Reading a nanobody interface on SmtB

A glutamate on an exposed loop is the most distinctive residue of this site on the putative transcriptional repressor SmtB from Negativicutes. Beside it lies a strand carrying an arginine, and farther along a helix presents a phenylalanine. Every structure and outcome here is computational: a prediction of the interface, rather than an experiment, decides how each mutant ranks.

Target sequence: MALETQAPKLSQEYIQPLADVFKVLGDPTRLRILRLLMNGEVCVRCISEELGMGQSAVSHQLRILRDARLVQFRREGKNVQYSLADAHVFTLLNVGLEHVAE

Starting nanobody, numbered sequentially rather than by an antibody scheme: QVQLVESGGGLVQAGGSLRLSCAASGFTKDRFWSAWFRRAPGKEREFVAAISSSGGTTYYTDSVKGRFTISRDHAKNTVSLQMNSLRPEDTAVYYCARVLVSGGGYSESNIAYWGQGTRVTVSA

In silico complex, binder last:
């Protein structure tokens, strides 16, 4: 059996957290928000305007994404700017997009 | 396809100046902070300077403050690094980058895109 490789183990302790990340990603509204963030940081108002969503609805979705460590924010004066949490998230989204665009 | 292409590198005497440019293409919208990194011979790549997407905020590593200036030209979609009072220790390959996380996330794990690099050599 040559299935064992240099790849990280997929143990029981990682299966559920991995599944939870994909459940969070499996929402079209959250994916539309993440797609905007793939081009840099965006404020809540700007997300609301670009997606045609109320700001409270956008904020709710951003909280879910933040709790899943898929996005982060910083304060810039009176505004809050959101961005992807790290390059791993950026890479994951890019691979998914490339796959479905084939 | 997003591409970052650096230019303006070369050989210069200590005390001299060079201006590096980073041309960007393939972005639908470019709302990233931009940064310059450098890799000296035998060393790890290190942060040099960053500029906000608007161009209004800049950061510099201590060793280049007062000598280097990062700037952004939205009309040309370019980011530049003006390097004055060059020293031999500034010798490195310089890389343009787009940063996912602003305000302190200048580790390589926070870089969305890298350029290919342009070589700068400062002779004594």
């Amino acid at each position: 059996m040559a299935l064992e490789t240099q790849a990280p183990k997929l143990s029981q302790e990682y299966i559920q957290p991995l599944a939870d990340v994909f459940k969070v990603l499996g929402d079209p509204t959250r994916l539309r928000i993440l797609r905007l963030l793939m081009n840099g940081e965006v404020c809540v108002r700007c997300i609301s305007e670009e997606l045609g969503m109320g700001q409270s609805a956008v904020s709710h979705q951003l909280r879910i994404l933040r709790d899943a460590r898929l996005v982060q924010f910083r304060r810039e004066g009176k505004n809050v700017q959101y961005s992807l949490a790290d390059a791993h998230v950026f890479t994951l989204l890019n691979v998914g997009l490339e796959h479905v665009a084939e | 396809q997003v591409q970052l292409v650096e230019s303006g590198g070369g050989l210069v005497q200590a005390g001299g100046s060079l201006r590096l440019s980073c041309a960007a293409s393939g972005f639908t919208k470019d709302r990233f902070w931009s940064a310059w990194f450098r890799r000296a011979p035998g060393k790890e790549r290190e942060f040099v300077a960053a500029i906000s997407s608007s161009g209004g905020t800049t950061y510099y590593t201590d060793s280049v403050k007062g000598r280097f200036t990062i700037s952004r030209d939205h009309a040309k979609n370019t980011v530049s690094l003006q390097m004055n009072s060059l020293r031999p220790e500034d010798t490195a390959v310089y890389y343009c980058a787009r940063v996912l996380v602003s305000g302190g996330g200048y580790s390589e794990s926070n870089i969305a895109y890298w350029g290919q690099g342009t070589r700068v050599t400062v002779s004594a």

At the start, the nanobody's CDR1 lies along the target's N39 to V42 loop, with binder W33 hydrogen bonded to that glutamate, E41. CDR3 covers the target's Q72 and R74 and the stretch from L84 to F90. Each mutant is made from the best design so far and compared with it.

The first mutant combines R31I in CDR1 with L100F and N110R in CDR3, and it ranks worse. R31 had paired its backbone with target N39, rested on G40 and V42, and formed a salt bridge with E50. L100 lay against target L84, D86, A87 and F90, while N110 only grazed A85 and D86. Isoleucine cannot make that salt bridge, but the mutant has no reliable pose, so the cause is uncertain.

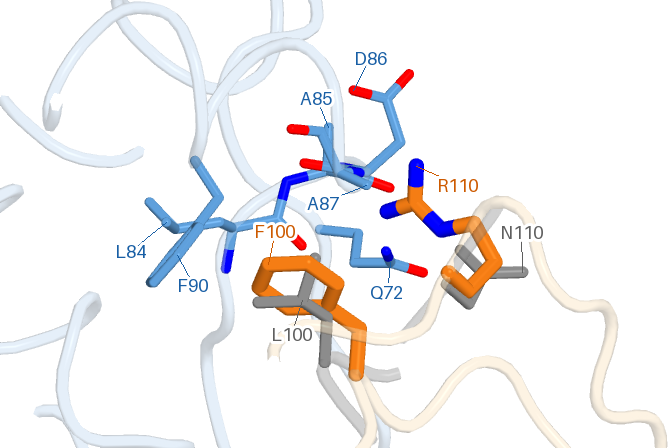
L100F and N110R, laid onto the earlier design's pose near target L84, D86, A87 and F90, with old side chains gray, new ones orange and target residues blue. Throughout, dashed lines are the polar contacts of just the one model drawn; the text counts only contacts that most of the models share.

With W33H in CDR1 and S107K in CDR3, the ranking is about the same, and the start stays in place. Tryptophan bonded to target E41 and leaned on R74; histidine hydrogen bonds to both and rests against E41. Binder R31 also gains a backbone bond to target E41. The smaller polar ring seems a fair exchange, and neither serine nor lysine at 107 makes steady contact.

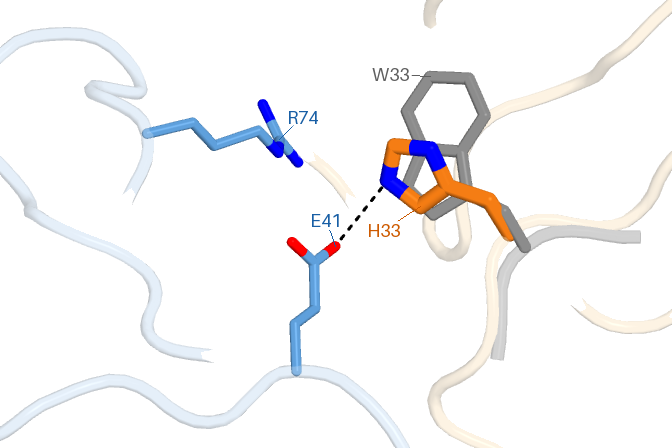
W33H beside target E41 and R74.

V101G and N110M, both in CDR3, come out far ahead in the prediction and are carried forward. Valine had packed against target Q72, whereas glycine only brushes E41 and S83. Methionine settles onto target A85 and D86, which asparagine scarcely reached. In CDR1, K29 now meets target N39 and R31 adds a backbone bond to E41. Glycine may let the loop relax while the longer methionine fills a gap, but their contributions cannot be separated.

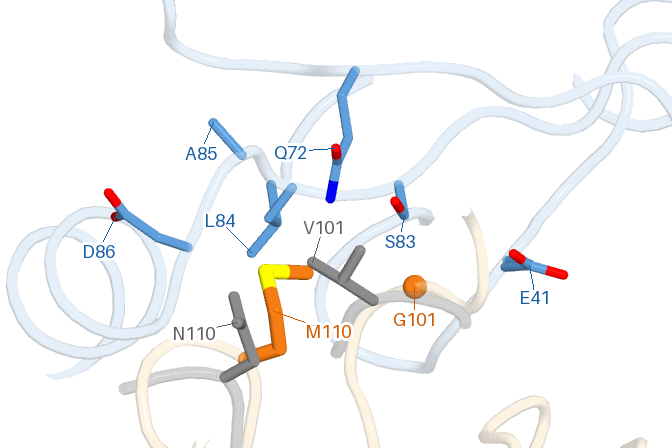
V101G and N110M with target E41, Q72, S83, A85 and D86.

The CDR3 pair L100Y and G103N ranks far lower. Tyrosine keeps leucine's partners and adds a backbone hydrogen bond with target S83. Position 103 stays peripheral, skimming target Q72 and F73 instead of R74. However, binder A112 and Y113 both lose their hold on target F90. The bulkier ring may crowd them away, giving up nonpolar packing that the new bond does not repay.

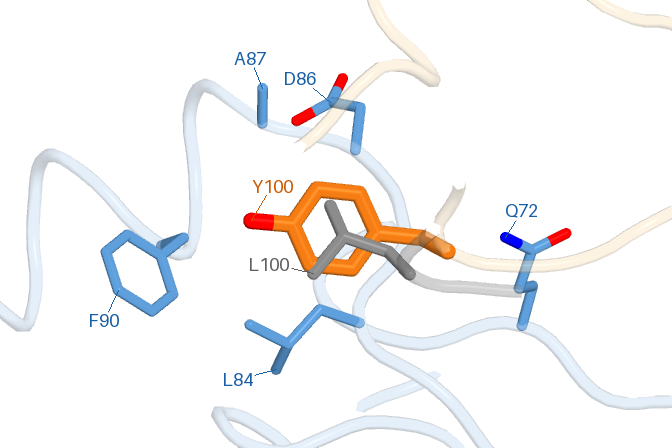
L100Y among target Q72, L84, D86, A87 and F90.

For R31H in CDR1 with S102R in CDR3, the predicted effect is strongly negative. The mutant cannot be placed with confidence, leaving only the old contacts as a guide. Histidine is shorter than arginine and mostly neutral, so it is probably a poor partner for target E50. S102 had hydrogen bonded to target E41 and R74, and an arginine there could bring like charges together.

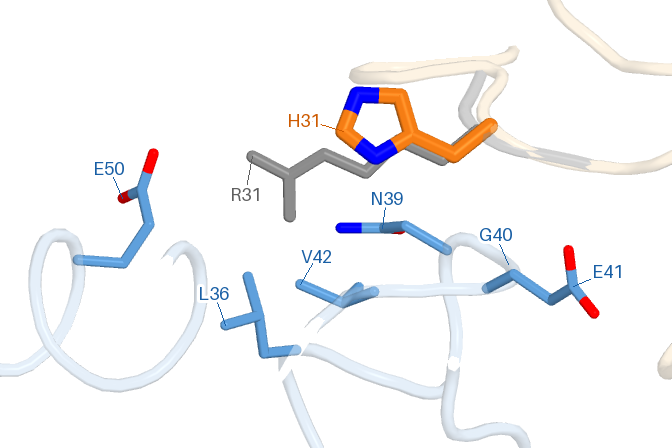
R31H with the target's N39 to V42 loop, L36 and E50.

D30G in CDR1 and S109R in CDR3 together rank far worse. Locally little changes: residue 30 still grazes target N39, and residue 109 keeps its backbone bond to A87. Nearby, binder K29 trades packing on target N39 for a backbone bond, while R31 loses its salt bridge to E50 and packs against E41 instead of pairing backbones with it. A flexible glycine next door may unsettle that arginine.

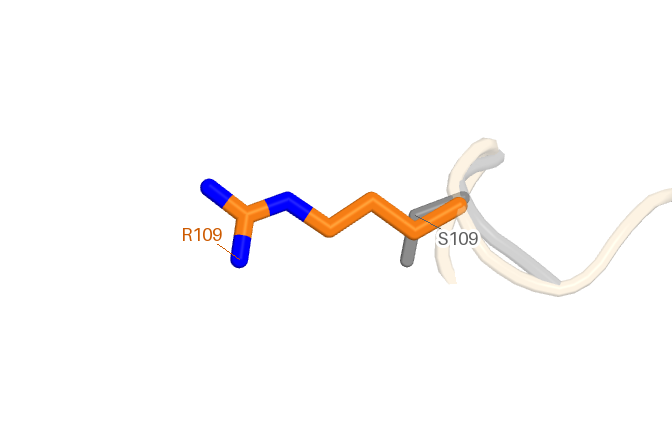
S109R, with no target residue close enough to be drawn.

Isoleucines at the same positions, D30I and S109I, come out far behind, and no dependable pose emerges. The aspartate hardly touched target N39 and the serine held A87 through its backbone, so the old contacts do not explain the result. Branched, greasy side chains may suit the shape of these loops poorly.

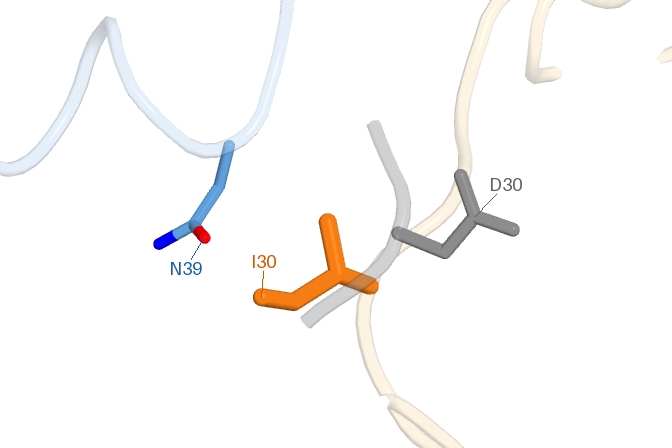
D30I near target N39, laid onto the earlier design's pose.

The mutant carrying G101Y and S102K in CDR3 ranks lower. Tyrosine does more than glycine did, making a backbone bond with target Q72 and lying against R74. Lysine, though, gives up serine's bonds to target E41 and R74 and merely skims Q72. Binder L100 also leaves target F90, and M110 leaves A85, which suggests that accommodating the larger pair disturbs the rest of the loop.

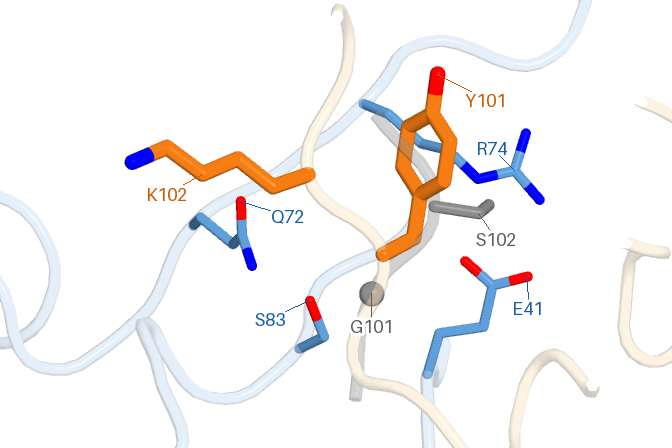
G101Y and S102K with target E41, Q72, R74 and S83.

R31G, G101L and S102G have a large negative effect in the prediction, and the binder's position becomes uncertain. The new glycines remove the side chains that reached target E50 and R74, while leucine adds bulk near E41 and S83. Losing polar anchors from CDR1 and CDR3 at once is a plausible cause.

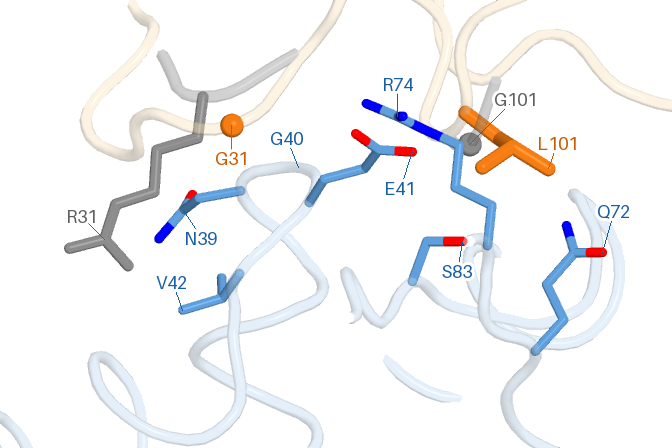
R31G and G101L, laid onto the earlier design's pose by target N39 to V42, Q72, R74 and S83.

Pairing R31T in CDR1 with Y113V at the end of CDR3 ranks far worse, with no trustworthy pose. Threonine cannot reproduce arginine's salt bridge to target E50, and valine offers much less surface than the tyrosine that lay against target F90. Both parts of the interface may therefore weaken together.

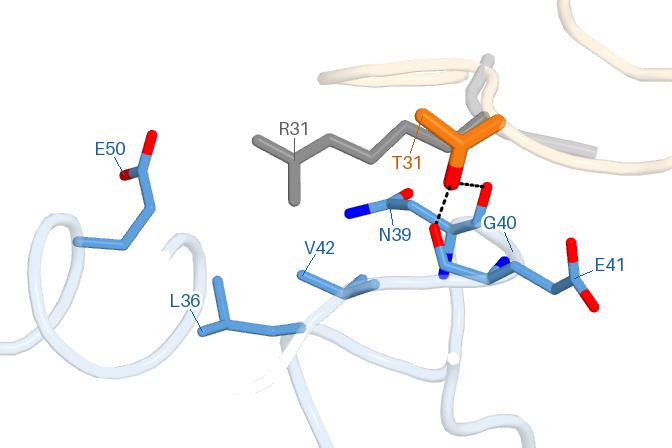
R31T with target L36, N39 to V42 and E50.

A mutant with D30R, F32H and W33L, all in CDR1, falls far behind. D30 was marginal, but F32 had covered target N39 and G40, and W33 had engaged E41 and R74. Histidine is more polar than phenylalanine, and leucine's side chain cannot donate a hydrogen bond. Either could matter, although the modelled complex is too uncertain to show it.

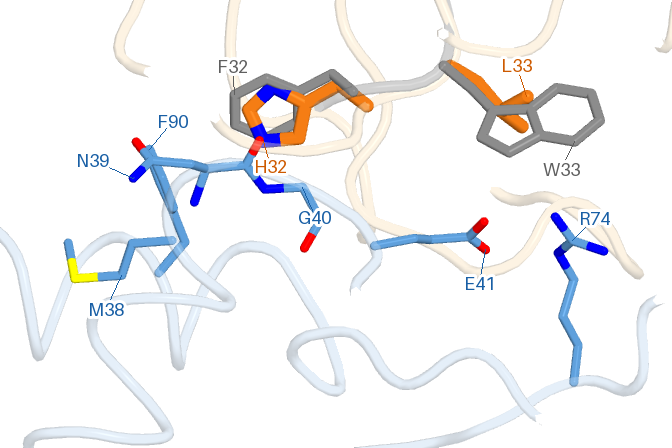
F32H and W33L, laid onto the earlier design's pose near target N39, G40, E41 and R74.

W33H in CDR1 with S109N in CDR3 ranks better and becomes the best design so far. Histidine keeps the hydrogen bond to target E41 and shifts its packing from R74 onto the glutamate. Asparagine makes the same backbone bond to target A87 that serine did. W33H made no clear difference alongside S107K, which hints at a role for N109, but the background differs and the contacts do not explain the gain.

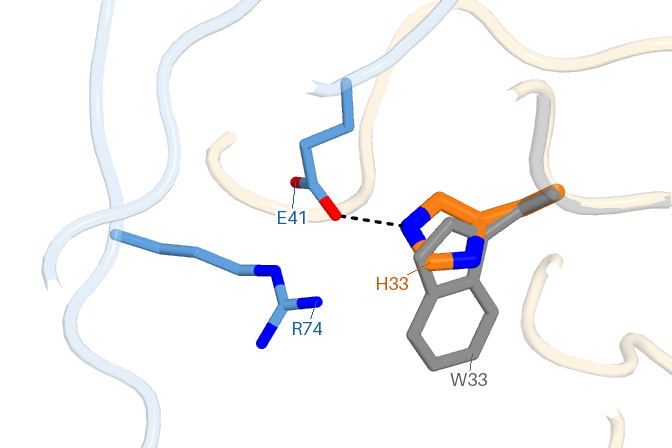
W33H with target E41 and R74.

Restoring tryptophan with H33W, together with A112V in CDR3, leaves the ranking essentially level, so neither edit is kept. The indole returns to target R74 while still bonding to E41, and valine reaches A87 as well as alanine's partner, F90. Meanwhile binder L100 loses target F90 and S102 loses its bond to R74. The gains and losses appear to cancel.

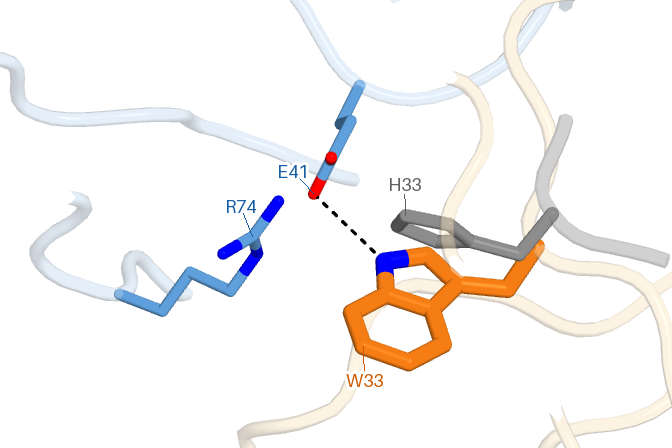
H33W next to target E41 and R74.

L100M, G103M and Y113V, all in CDR3, rank far lower and yield no reliable placement. L100 had packed on target L84, D86 and F90, and Y113 on F90, while G103 skimmed the Q72 to R74 strand. A more flexible chain at 100 and a shorter one at 113 may cover the phenylalanine poorly, and position 103 may have little room for methionine.

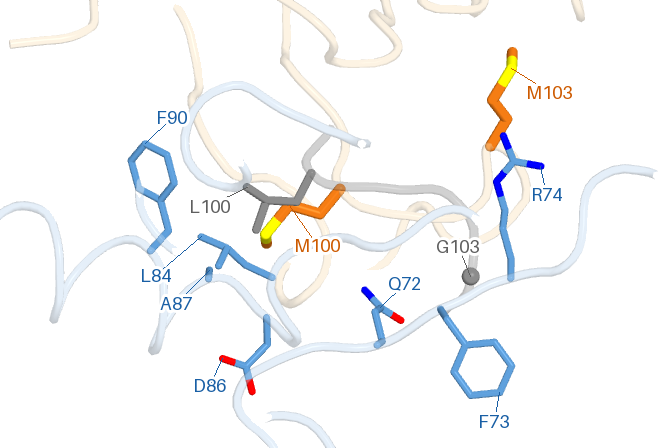
L100M and G103M with target Q72 to R74, L84, D86, A87 and F90.

The combination of H33W, G101P and A112V comes out ahead, and all three edits are carried forward. Where glycine made only glancing contact, proline packs against target R74 and S83 and makes a backbone bond with Q72. W33 again spans target E41 and R74, V112 sits on F90, and S53 in CDR2 gains a hydrogen bond to E41. In exchange, binder L100, S102 and M110 let go of target F90, R74 and A85, respectively. Since the other two edits were neutral together on this same design, proline makes the difference, probably by holding the loop in a shape that fits the strands.

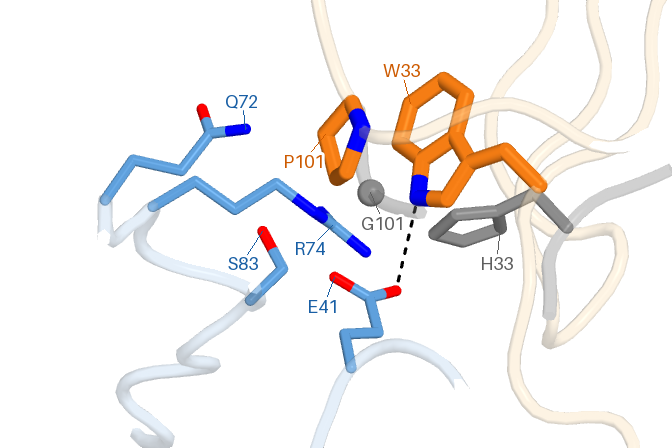
G101P and H33W with target E41, Q72, R74 and S83.

For S53D in CDR2 and Y113T in CDR3, the predicted effect is negative. Serine's bond to target E41 and tyrosine's packing on F90 both vanish, and neither replacement finds a steady partner. Aspartate is probably repelled by the glutamate, and threonine is probably too short. CDR1 also rearranges: F27 replaces K29 against target N39, and R31 leaves V42 and E50 for L36 and N39.

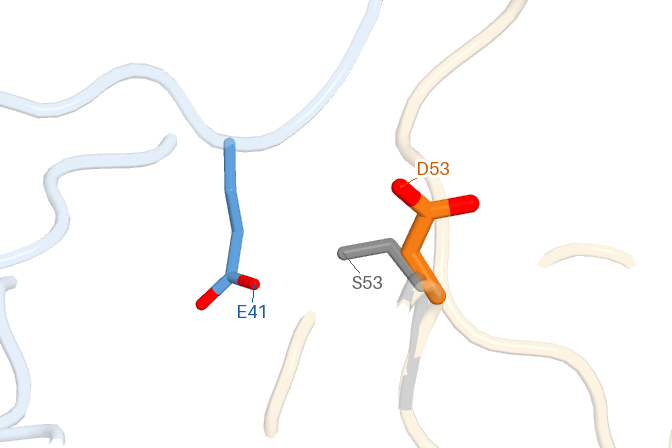
S53D and target E41.

S53K with P101A ranks far worse. Lysine replaces serine's contact with hydrogen bonds to the target's E41 backbone and Q81, and binder W33 and V112 add packing on target E41 and A87, respectively. Alanine, however, loses proline's bond to target Q72 and its close fit on R74 and S83. Losing the rigid ring may outweigh the new contacts, though the lysine could carry its own cost.

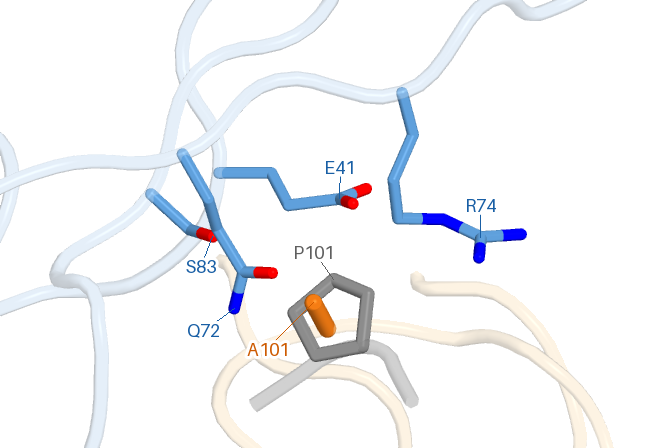
P101A among target E41, Q72, R74 and S83.

The mutant with W33N in CDR1 and M110S in CDR3 comes out far behind. Asparagine holds neither of tryptophan's partners, target E41 and R74, and serine only brushes A87 where methionine packed on D86. Binder S53 also loses its bond to target E41, although P101 now rests against that residue. Both replacements seem too short to span the interface.

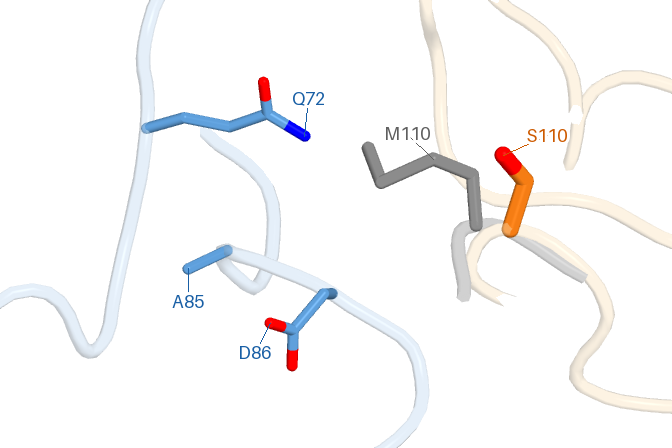
M110S with target Q72, A85 and D86.

The best design overall is the one produced by H33W, G101P and A112V. It differs from the start by V101P, S109N, N110M and A112V, ranks far higher, and has a confidently predicted interface.

Its sequence: QVQLVESGGGLVQAGGSLRLSCAASGFTKDRFWSAWFRRAPGKEREFVAAISSSGGTTYYTDSVKGRFTISRDHAKNTVSLQMNSLRPEDTAVYYCARVLPSGGGYSENMIVYWGQGTRVTVSA

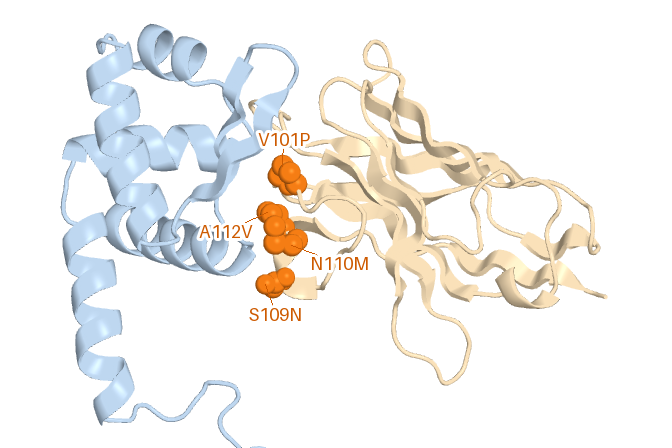
The whole final complex, with the target pale blue, the binder pale orange and the side chains that differ from the start as orange spheres.

The predictions favor a binder that surrounds target E41 with hydrogen bond donors: tryptophan or histidine at 33, serine at 53, and the backbone of residue 31. Arginine is the favored side chain at 31, reaching target E50, and every mutant that replaces it ranks lower, though always alongside other edits. In the best design, binder K29 also pairs with target E50, F32 covers N39 and G40, and S54 bonds to E76.

In CDR3, the predictions favor proline at 101 against the target's strands, leucine at 100 and methionine at 110 around target D86, and asparagine at 109 with its backbone paired to A87. A small nonpolar residue at 112 and tyrosine at 113 cover target F90. With the caution that these edits came in combinations, the things to avoid are an acid at 53, long basic side chains at 102, aromatic bulk at 100, and side chains at 33, 110 or 113 too short to reach the target.